A binder to this site on the PH domain of human unconventional myosin-X has to cover exposed nonpolar side chains while accommodating the polar and charged groups among them, on a surface assembled from helices, strands and loops. Here the binder was an antibody Fv, changed in steps, each made on the best design so far. Nothing was assayed, and all structures and effects on binding were computed predictions.

Target sequence: EFIVRGWLHKEVKNSPKMSSLKLKKRWFVLTHNSLDYYKSSEKNALKLGTLVLNSLCSVVPPDEKIFKETGYWNVTVYGRKHCYRLYTKLLNEATRWSSAIQNVTD

Starting design: VH: EVQLVQSGAEVKKPGASVKVSCKASGYKSKFDLVHWVRQAPGQGLEWIGGIVPNFGLTIYRRKFQGRVTMTADTSTSTVYMELSSLRSEDTAVYYCARWDATGKEYWGQGTLVTVSS VL: DVQVTQSPSSLSASVGDRVTITCRSSQSLDHESLFPLLSWYLHKPGKAPQLLIYETSFRESGVPDRFSGSGSGTDFTLTISSLQPEDFATYYCMQNLNDVYTFGQGTKVEIK

Computed backbone of the complex, before any changes:
Amino acid sequence: EFIVRGWLHKEVKNSPKMSSLKLKKRWFVLTHNSLDYYKSSEKNALKLGTLVLNSLCSVVPPDEKIFKETGYWNVTVYGRKHCYRLYTKLLNEATRWSSAIQNVTD
Amino acid sequence: EVQLVQSGAEVKKPGASVKVSCKASGYKSKFDLVHWVRQAPGQGLEWIGGIVPNFGLTIYRRKFQGRVTMTADTSTSTVYMELSSLRSEDTAVYYCARWDATGKEYWGQGTLVTVSS
Amino acid sequence: DVQVTQSPSSLSASVGDRVTITCRSSQSLDHESLFPLLSWYLHKPGKAPQLLIYETSFRESGVPDRFSGSGSGTDFTLTISSLQPEDFATYYCMQNLNDVYTFGQGTKVEIK
């Protein structure tokens, strides 16, 4: 069961500069306690990763400076040991994902 | 349950400004995007713009750029839309809209703004 | 801006009829990460608009399954499989490619 699912661009390596941002399109699924991602949306797609969500996670708001530099709105989720830096071209999608993820972590 | 309650109807003269409020109760998120949409008599729906209240981030439709200002008072959970240099064609019912935690879309009851000489 | 145009502008129908409304976009609404960004709204006088369908074919919570959407690229369809008394209203398609939201001119569905 899922709360939100869809394609987002995920940073595949923490880039030292915004102009060298490296993104891969991944299928994300938000559950009641995790943010999972897959290479494709197919029913049997291999899970590539999972971020366990709890009250220690934080969500960074969409940043207009990032959008102006890259053409993408950020959805950034910090966990204790991991950070998912996610991107979408639509502010509406960035706020929807950010709101849904924050609701799970609360 | 999310409820959006807008301010009451307004009558304005051409050239004046109007400020419509939209107060939310129930579910709130610091990332919520609040949209404003209007409908003039006999016309269809027209999107004006949106605001993310907690961060003051706004997007305005180009047609309204320079005449519209959206603001928020997060202490009262209220969003405002101010439209200046009013013309008769700005006569419309103005709506605010946002989502709850499940993604369901909610709308305010609408505010009639009448611009007449 | 992307424009969307609906057809027909109005139609008359009876309870139980199958109703089809089309929406044509001035450019492709396909999105690299999402289903095509086309939504359908229902609007009655004196009431706020109600979202029915988003991203072409997904029903909003609480929307009856007699409402369905389809399409891709520039051509989209809303279908009401068996019209009910509460469905007499004006229907709008809306696109939101590039965070600019544009509504069609509306299709008024009237009782025959």
């Amino acid at each position: 069961e899922f709360i939100v699912r869809g394609w987002l661009h995920k940073e595949v390596k923490n880039s030292p500069k915004m102009s060298s941002l490296k993104l891969k399109k991944r299928w994300f699924v938000l559950t009641h306690n995790s943010l999972d991602y897959y290479k494709s949306s197919e029913k049997n797609a291999l899970k590539l990763g999972t971020l366990v969500l709890n009250s220690l996670c934080s969500v960074v708001p969409p940043d207009e400076k990032i959008f102006k530099e890259t053409g993408y709105w950020n959805v950034t989720v910090y966990g204790r040991k991991h950070c998912y830096r996610l991107y979408t071209k639509l502010l509406n999608e960035a706020t929807r994902w950010s709101s849904a993820i924050q609701n799970v972590t609360d | 349950e999310v409820q959006l309650v807008q301010s009451g109807a307004e009558v304005k003269k051409p050239g004046a400004s109007v400020k419509v409020s939209c107060k939310a109760s129930g579910y709130k998120s610091k990332f919520d995007l609040v949209h404003w949409v209007r409908q003039a008599p006999g016309q269809g729906l027209e999107w004006i713009g949106g605001i993310v209240p907690n961060f003051g981030l706004t997007i305005y439709r180009r047609k309204f750029q320079g005449r519209v200002t959206m603001t928020a008072d997060t202490s009262t959970s209220t969003v405002y839309m101010e439209l200046s240099s009013l013309r008769s064609e700005d006569t419309a019912v103005y709506y605010c809209a946002r989502w709850d935690a499940t993604g369901k879309e909610y709308w305010g009851q609408g505010t009639l703004v009448t611009v007449s000489s | 801006d992307v424009q969307v145009t609906q057809s027909p502008s109005s139609l008359s129908a009876s309870v139980g009829d199958r109703v089809t409304i089309t929406c044509r976009s001035s450019q492709s609404l396909d999105h690299e990460s999402l289903f095509p960004l086309l939504s359908w709204y229902l609007h009655k006088p004196g009431k706020a608009p109600q979202l029915l369908i988003y991203e072409t074919s997904f029903r909003e919570s609480g929307v009856p399954d007699r409402f369905s959407g389809s399409g891709s690229g520039t051509d989209f369809t809303l279908t009401i499989s068996s019209l009910q008394p509460e469905d007499f209203a004006t229907y709008y398609c809306m696109q939101n490619l590039n965070d600019v939201y544009t509504f069609g001119q509306g299709t008024k569905v009237e009782i025959k």

Numbering is sequential along each chain; binder residues carry VH or VL, and the rest belong to the target. In the starting model, VH Phe31 lay between the Val59–Pro62 stretch and the helix bearing Ser98, Ser99 and Gln102. VH Leu33, VH Leu57 and VH Ile59 surrounded Leu91, whose backbone was hydrogen-bonded to VL Asp99.

## Step 1: VH 33 and 99

Predicted affinity following VH Leu33→Thr/Trp99→Asn turned out far lower. VH Leu33 had rested against Leu91, Asn92 and Thr95, whereas VH Trp99 had no persistent partner on the target. The variant could not be placed reliably, so a loss of nonpolar cover or of internal loop support remained conjecture.

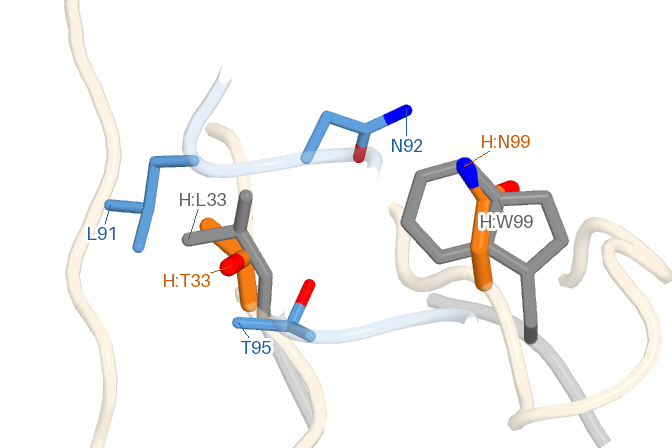
VH Leu33→Thr/Trp99→Asn is overlaid on the earlier pose near Leu91, Asn92 and Thr95, with old side chains gray, new ones orange and target residues blue. The close-ups each come from a single predicted structure, whose polar contacts are dashed; the text follows the consensus of the predictions, so the two can differ.

## Step 2: VH 101 and 103

With VH Ala101→Pro/Gly103→Tyr, the modelled hold on the target tightened. Neither original residue had engaged the target steadily, but the proline now met Ala100 and the tyrosine lay against Arg96. Added contact surface and a less flexible CDR-H3 may both have helped. The pair was carried forward.

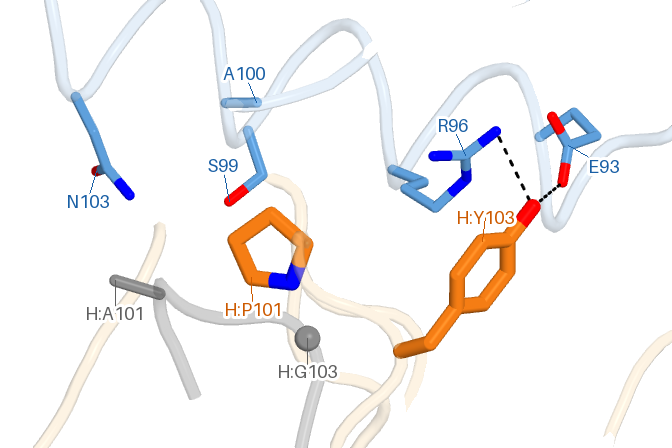
VH Ala101→Pro/Gly103→Tyr is shown near Arg96 and Ala100, with the old binder overlaid on the new pose.

## Step 3: VH 31 and VL 35

The VH Phe31→Leu/VL Phe35→Ser variant was expected to bind more weakly than the best design so far. Leucine kept Pro61 and the helix contacts but no longer reached Val59 or Pro62, an uncompensated loss that may explain the result. VL 35 made no lasting contact in either form.

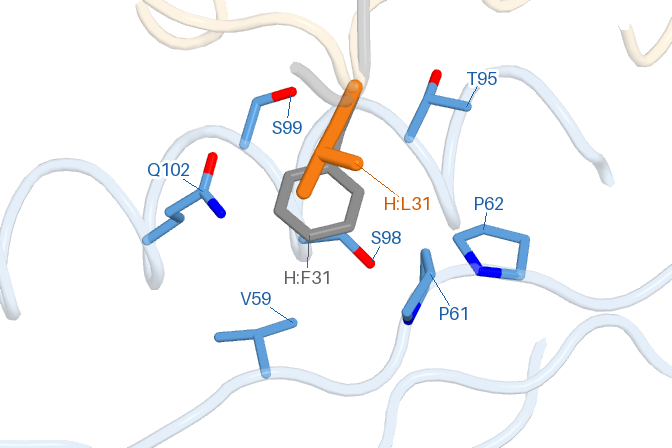
VH Phe31→Leu is shown among Val59, Pro61, Pro62 and Gln102.

## Step 4: VH 54 and 102

VH Asn54→Val/Thr102→Gln was computed to be unfavorable for binding. VH 54 stayed disengaged, the glutamine only grazed Ile3 and Ala100, and VH Phe31 lost Pro62. These small shifts did not identify which change was responsible.

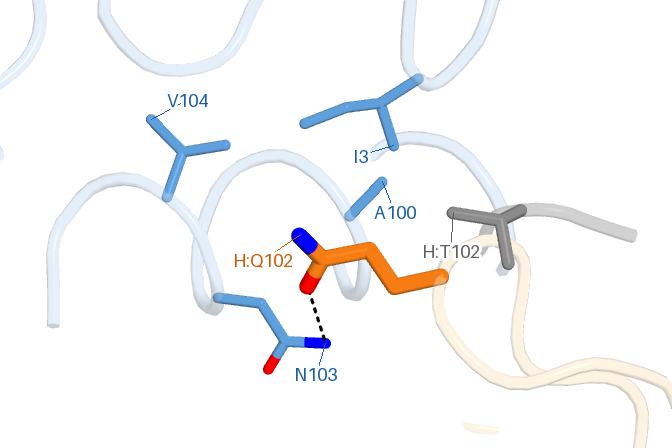
VH Thr102→Gln is shown near Ile3 and Ala100, with the old binder overlaid on the new pose.

## Step 5: VH 31 and VL 101

After VH Phe31→Tyr/VL Tyr101→Phe, predicted affinity fell steeply. The added hydroxyl at VH 31 bonded to the Val59 backbone, but the ring left Pro62, and VH Leu33 left Leu91. Closer packing of VL 101 against Asn92 and a new salt bridge between VL Glu55 and Arg96 did not compensate. Accommodating the hydroxyl may have disturbed the nonpolar fit.

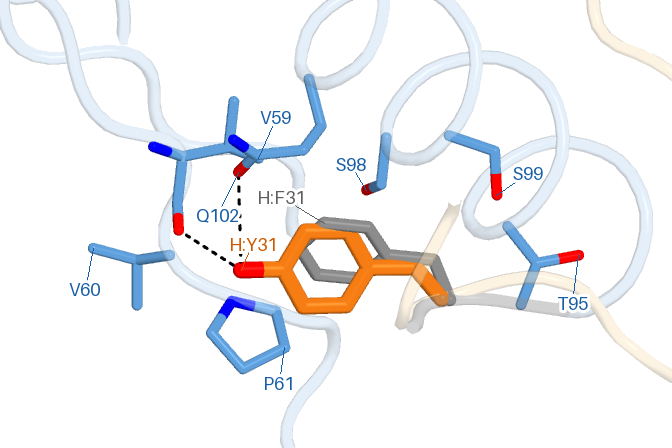
VH Phe31→Tyr is shown beside Val59, Pro61 and Ser98.

## Step 6: VH 34 and VL 98

With VH Val34→Ala/VL Asn98→Lys, the predicted hold loosened. VH 34 had no regular target contact before or after, and lysine, like asparagine, merely brushed Leu90. VH Val52 gained Leu91 and Thr95 while VH Phe31 lost Pro62, suggesting an indirect effect on how the Fv was seated.

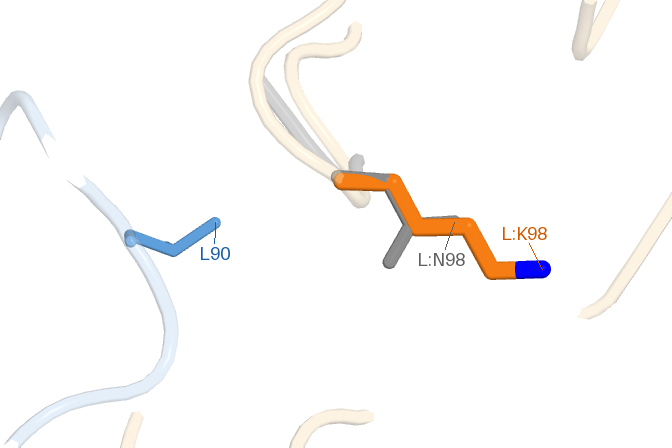
VL Asn98→Lys is shown next to Leu90.

## Step 7: VH 31 and VL 99

The VH Phe31→Tyr/VL Asp99→Glu variant was predicted to bind far more weakly, and it yielded no trustworthy pose. VL Asp99 had hydrogen-bonded to the backbone of Leu91 and Asn92, a geometry that an extra methylene could plausibly upset. The tyrosine, also present in step 5, might equally have been responsible.

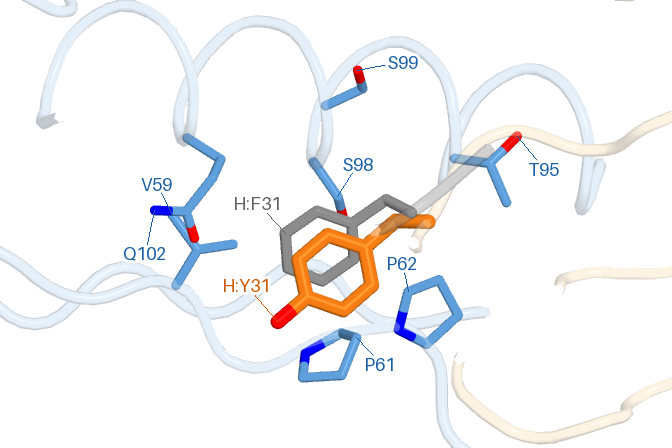
VH Phe31→Tyr is shown with Val59, Pro61, Pro62 and Ser99.

## Step 8: VH 103 and VL 101

VH Tyr103→Phe/VL Tyr101→Thr was unfavorable for modelled binding. Without its hydroxyl, the VH 103 ring lay against Ser99 instead of Arg96, while the shorter VL 101 lost its faint contact with Asn92. Either tyrosine may have helped to position its loop.

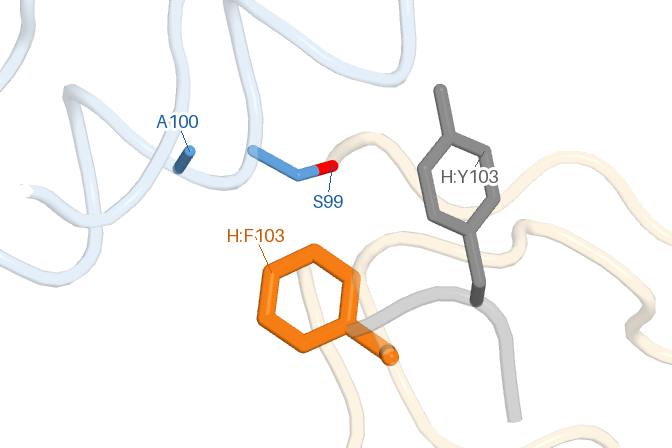
VH Tyr103→Phe is shown near Ser99 and Ala100, with the old binder overlaid on the new pose.

## Step 9: VH 31 and 55

Computed affinity following VH Phe31→Leu/Phe55→Asn turned out higher. VH Asn55 preserved the old ring's contact with Pro61 and added a hydrogen bond to the Pro62 backbone, whose carbonyl can accept one from an amide. VH Leu31 retained Val59 this time, and VH Asn54 joined in against Pro61. The contrast with step 3 suggested that leucine was acceptable once another residue engaged Pro62. Both changes were kept.

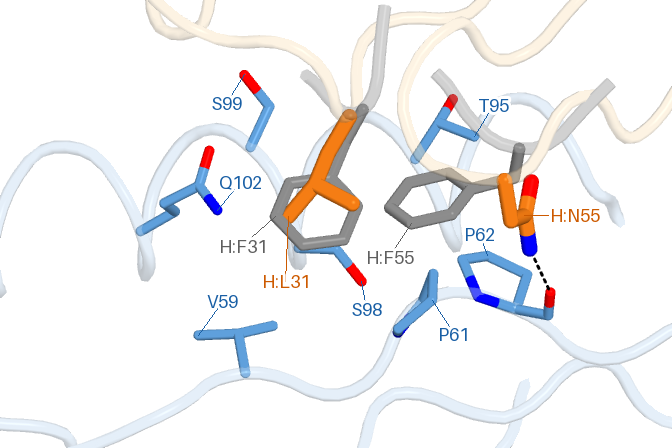
VH Phe31→Leu/Phe55→Asn is shown around Val59, Pro61 and Pro62.

## Step 10: VH 29 and 57, VL 34

With VH Ser29→Phe/VH Leu57→Ile/VL Leu34→Asn, the computed hold loosened greatly. Phenylalanine could not reproduce the serine's hydrogen bond to Ser99. Isoleucine, branched nearer the backbone, kept Trp73 but lost Glu64 and Leu91, and VL 34 exchanged packing on Glu93 for a glancing contact with Trp7. Any of these losses could have contributed.

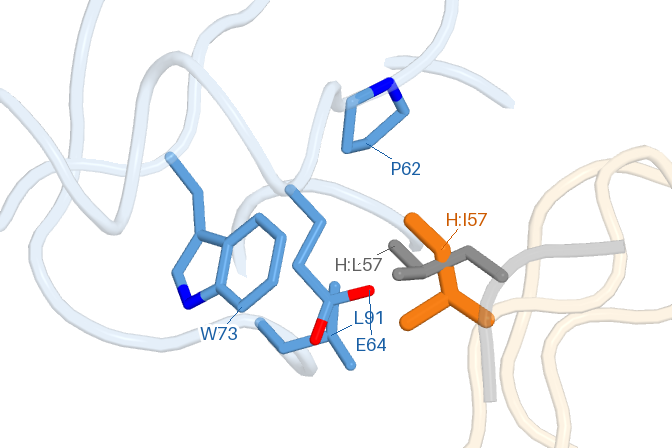
VH Leu57→Ile is shown beside Glu64, Trp73 and Leu91.

## Step 11: VH 29, 31 and 103

The VH Ser29→Tyr/Leu31→Ala/Tyr103→Glu variant was expected to bind much more weakly than the best design so far. VH 29 lost its bond to Ser99, and alanine only skimmed the helix, giving up Val59 and Pro61. Glutamate formed no stable pair with Arg96 despite the complementary charge. Diminished packing probably accounted for part of the decline.

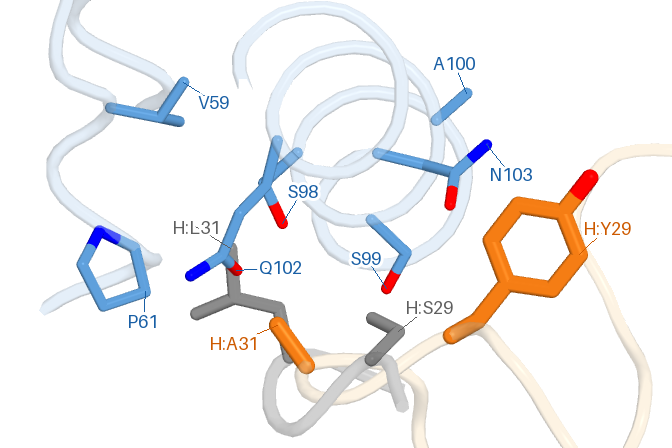
VH Ser29→Tyr/Leu31→Ala is shown near Val59, Pro61, Ser99 and Gln102.

## Step 12: VH 29 and 31

VH Ser29→Tyr/Leu31→Tyr was predicted to be unfavorable for binding. VH Tyr31 hydrogen-bonded to Gln102 and the Val59 backbone, but both changed positions lost Ser99, and VH Leu33 lost Asn92. The new bonds apparently did not repay the disruption along the helix.

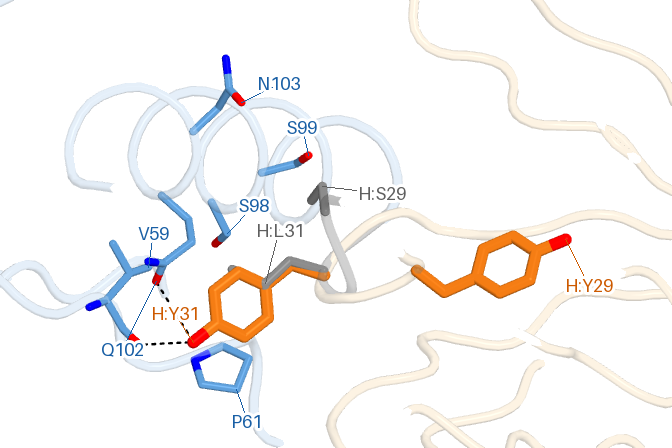
VH Ser29→Tyr/Leu31→Tyr is shown with Val59, Ser99 and Gln102.

## Step 13: VH 55, VL 33 and 101

Following VH Asn55→Tyr/VL Ser33→Thr/VL Tyr101→Gly, modelled affinity was far lower. The new ring covered Pro61, Pro62 and Ser98 but gave up the backbone hydrogen bond. It may also have crowded CDR-H1, since VH Leu31 lost Val59 and Pro61, and VH Ser29 lost Ser99. The threonine added Lys25 to an existing Trp7 contact, while glycine no longer reached Asn92.

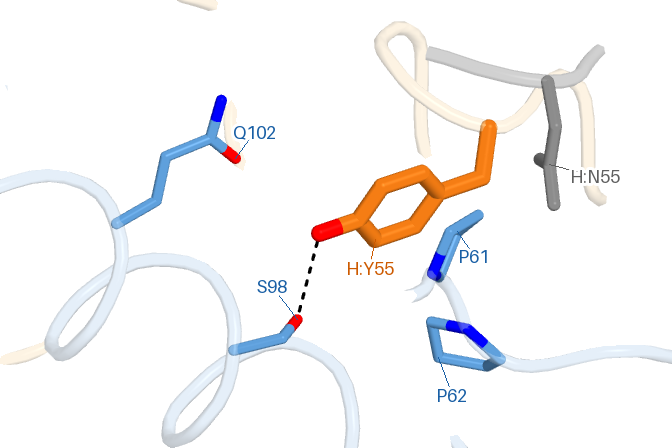
VH Asn55→Tyr is shown against Pro61, Pro62 and Ser98.

## Step 14: VL 33 and 101

With VL Ser33→Lys/Tyr101→Arg, the binder's predicted grip weakened. Arginine gained a hydrogen bond to Asn92, but VL 33 left Trp7 and VL Leu34 left Glu93. A lysine may have been poorly suited to a neighborhood containing the like-charged Lys25 and Arg96.

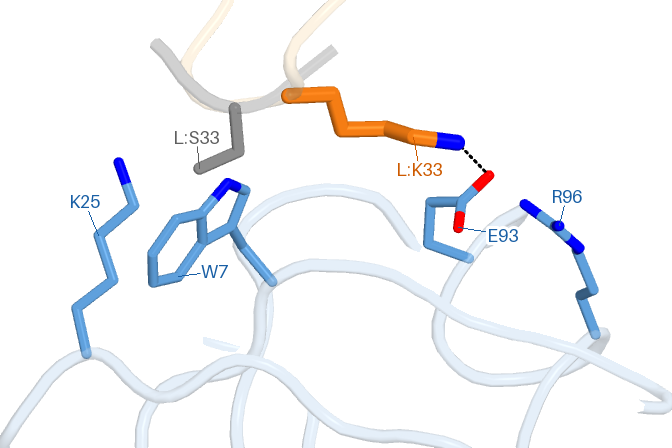
VL Ser33→Lys is shown near Trp7, Lys25, Glu93 and Arg96.

## Step 15: VL 96 and 99

The VL Asn96→Gln/Asp99→Ser variant was computed to bind far more weakly, and its placement was uncertain. VL Asn96 had been marginal against Leu90, whereas VL Asp99 had both packed there and held the Leu91–Asn92 backbone. As in step 7, removal of that anchor was a plausible but unproven cause.

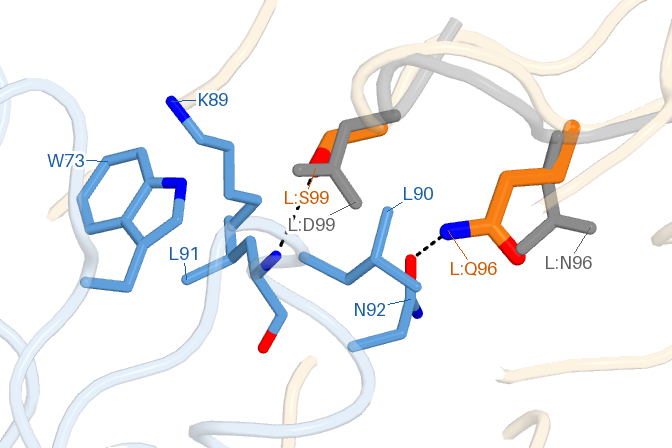
VL Asn96→Gln/Asp99→Ser is shown with Trp73, Leu90, Leu91 and Asn92.

## Step 16: VH 102, VL 36 and 96

VH Thr102→Gln/VL Pro36→Ser/VL Asn96→Val was favorable for predicted binding. Where threonine had been disengaged, the longer glutamine lay along Arg96 and hydrogen-bonded to it and to the Arg5 backbone. Valine gave Leu90 a nonpolar partner, while VL 36 remained outside the interface. VH His35 bonded to Asn92 and VH Val52 met Leu91 and Thr95, although the packing gained in step 2 was lost. The same glutamine had made little contact in step 4, so its value probably depended on context. All three changes were retained.

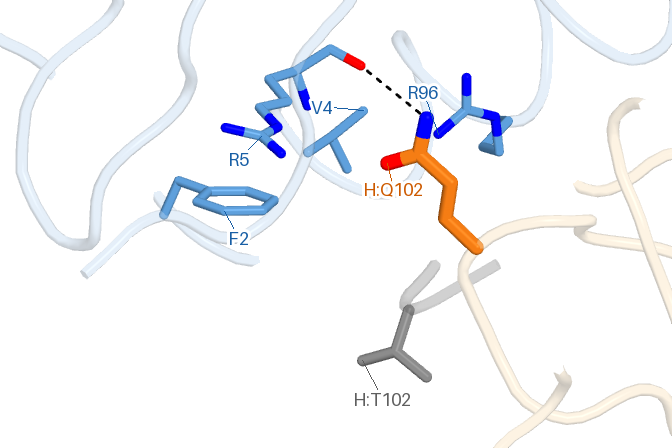
VH Thr102→Gln is shown near Arg5 and Arg96, with the old binder overlaid on the new pose.

## Step 17: VH 57, VL 34 and 101

Predicted affinity following VH Leu57→Tyr/VL Leu34→Asp/VL Tyr101→Asn turned out much lower. The new tyrosine kept leucine's partners, Glu64, Trp73 and Leu91, the aspartate formed a salt bridge with Lys25, and VL 101 withdrew from Asn92. Nearby, VH Leu33 lost Leu91, and the bonds from VH Asp32 to Ser99 and from VH Asn55 to Pro62 disappeared. Extra bulk at VH 57 or the missing ring at VL 101 may have shifted the Fv.

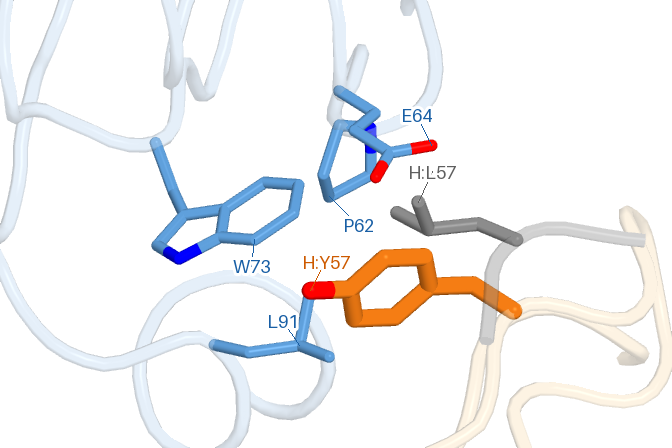
VH Leu57→Tyr is shown among Pro62, Glu64, Trp73 and Leu91.

## The resulting interface

The best design overall came from step 16 and included the changes of steps 2 and 9. It was predicted to bind far better than the starting Fv, with a confidently modelled interface.

Final design: VH: EVQLVQSGAEVKKPGASVKVSCKASGYKSKLDLVHWVRQAPGQGLEWIGGIVPNNGLTIYRRKFQGRVTMTADTSTSTVYMELSSLRSEDTAVYYCARWDPQYKEYWGQGTLVTVSS VL: DVQVTQSPSSLSASVGDRVTITCRSSQSLDHESLFSLLSWYLHKPGKAPQLLIYETSFRESGVPDRFSGSGSGTDFTLTISSLQPEDFATYYCMQVLNDVYTFGQGTKVEIK

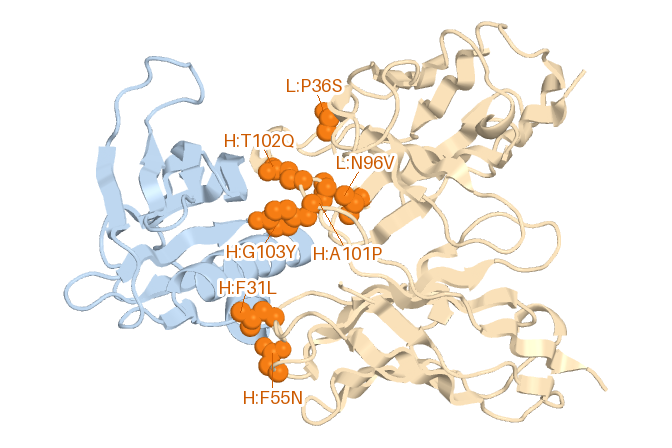
The final complex is shown with the target pale blue, the binder pale orange and side chains that differ from the start as orange spheres.

The predictions favored aliphatic cover for the target's exposed leucines: VH Leu33, VH Val52, VH Leu57 and VH Ile59 on Leu91, and VL Leu37 and VL Val96 on Leu90. Near Pro61 they favored leucine at VH 31 when paired with asparagine at VH 55, which bound the Pro62 backbone. Other polar groups of suitable reach completed the interface, with VH Ser29 and VH Asp32 at Ser99, VH Asp100 and VH Gln102 at Arg96, and VL Asp99 and VH Tyr103 at the backbones of Leu91 and Ile3, respectively.

They disfavored designs with aromatic rings at VH 29, alanine or tyrosine at VH 31, tyrosine at VH 55, or any of the tested replacements of VH Leu57, VH Tyr103, VL Asp99 and VL Tyr101, although none of these changes was examined alone. On this target, an added hydrogen bond or salt bridge did not by itself signal better predicted binding, and the favored designs gained contacts while keeping Leu91, Pro61 and Ser99 engaged.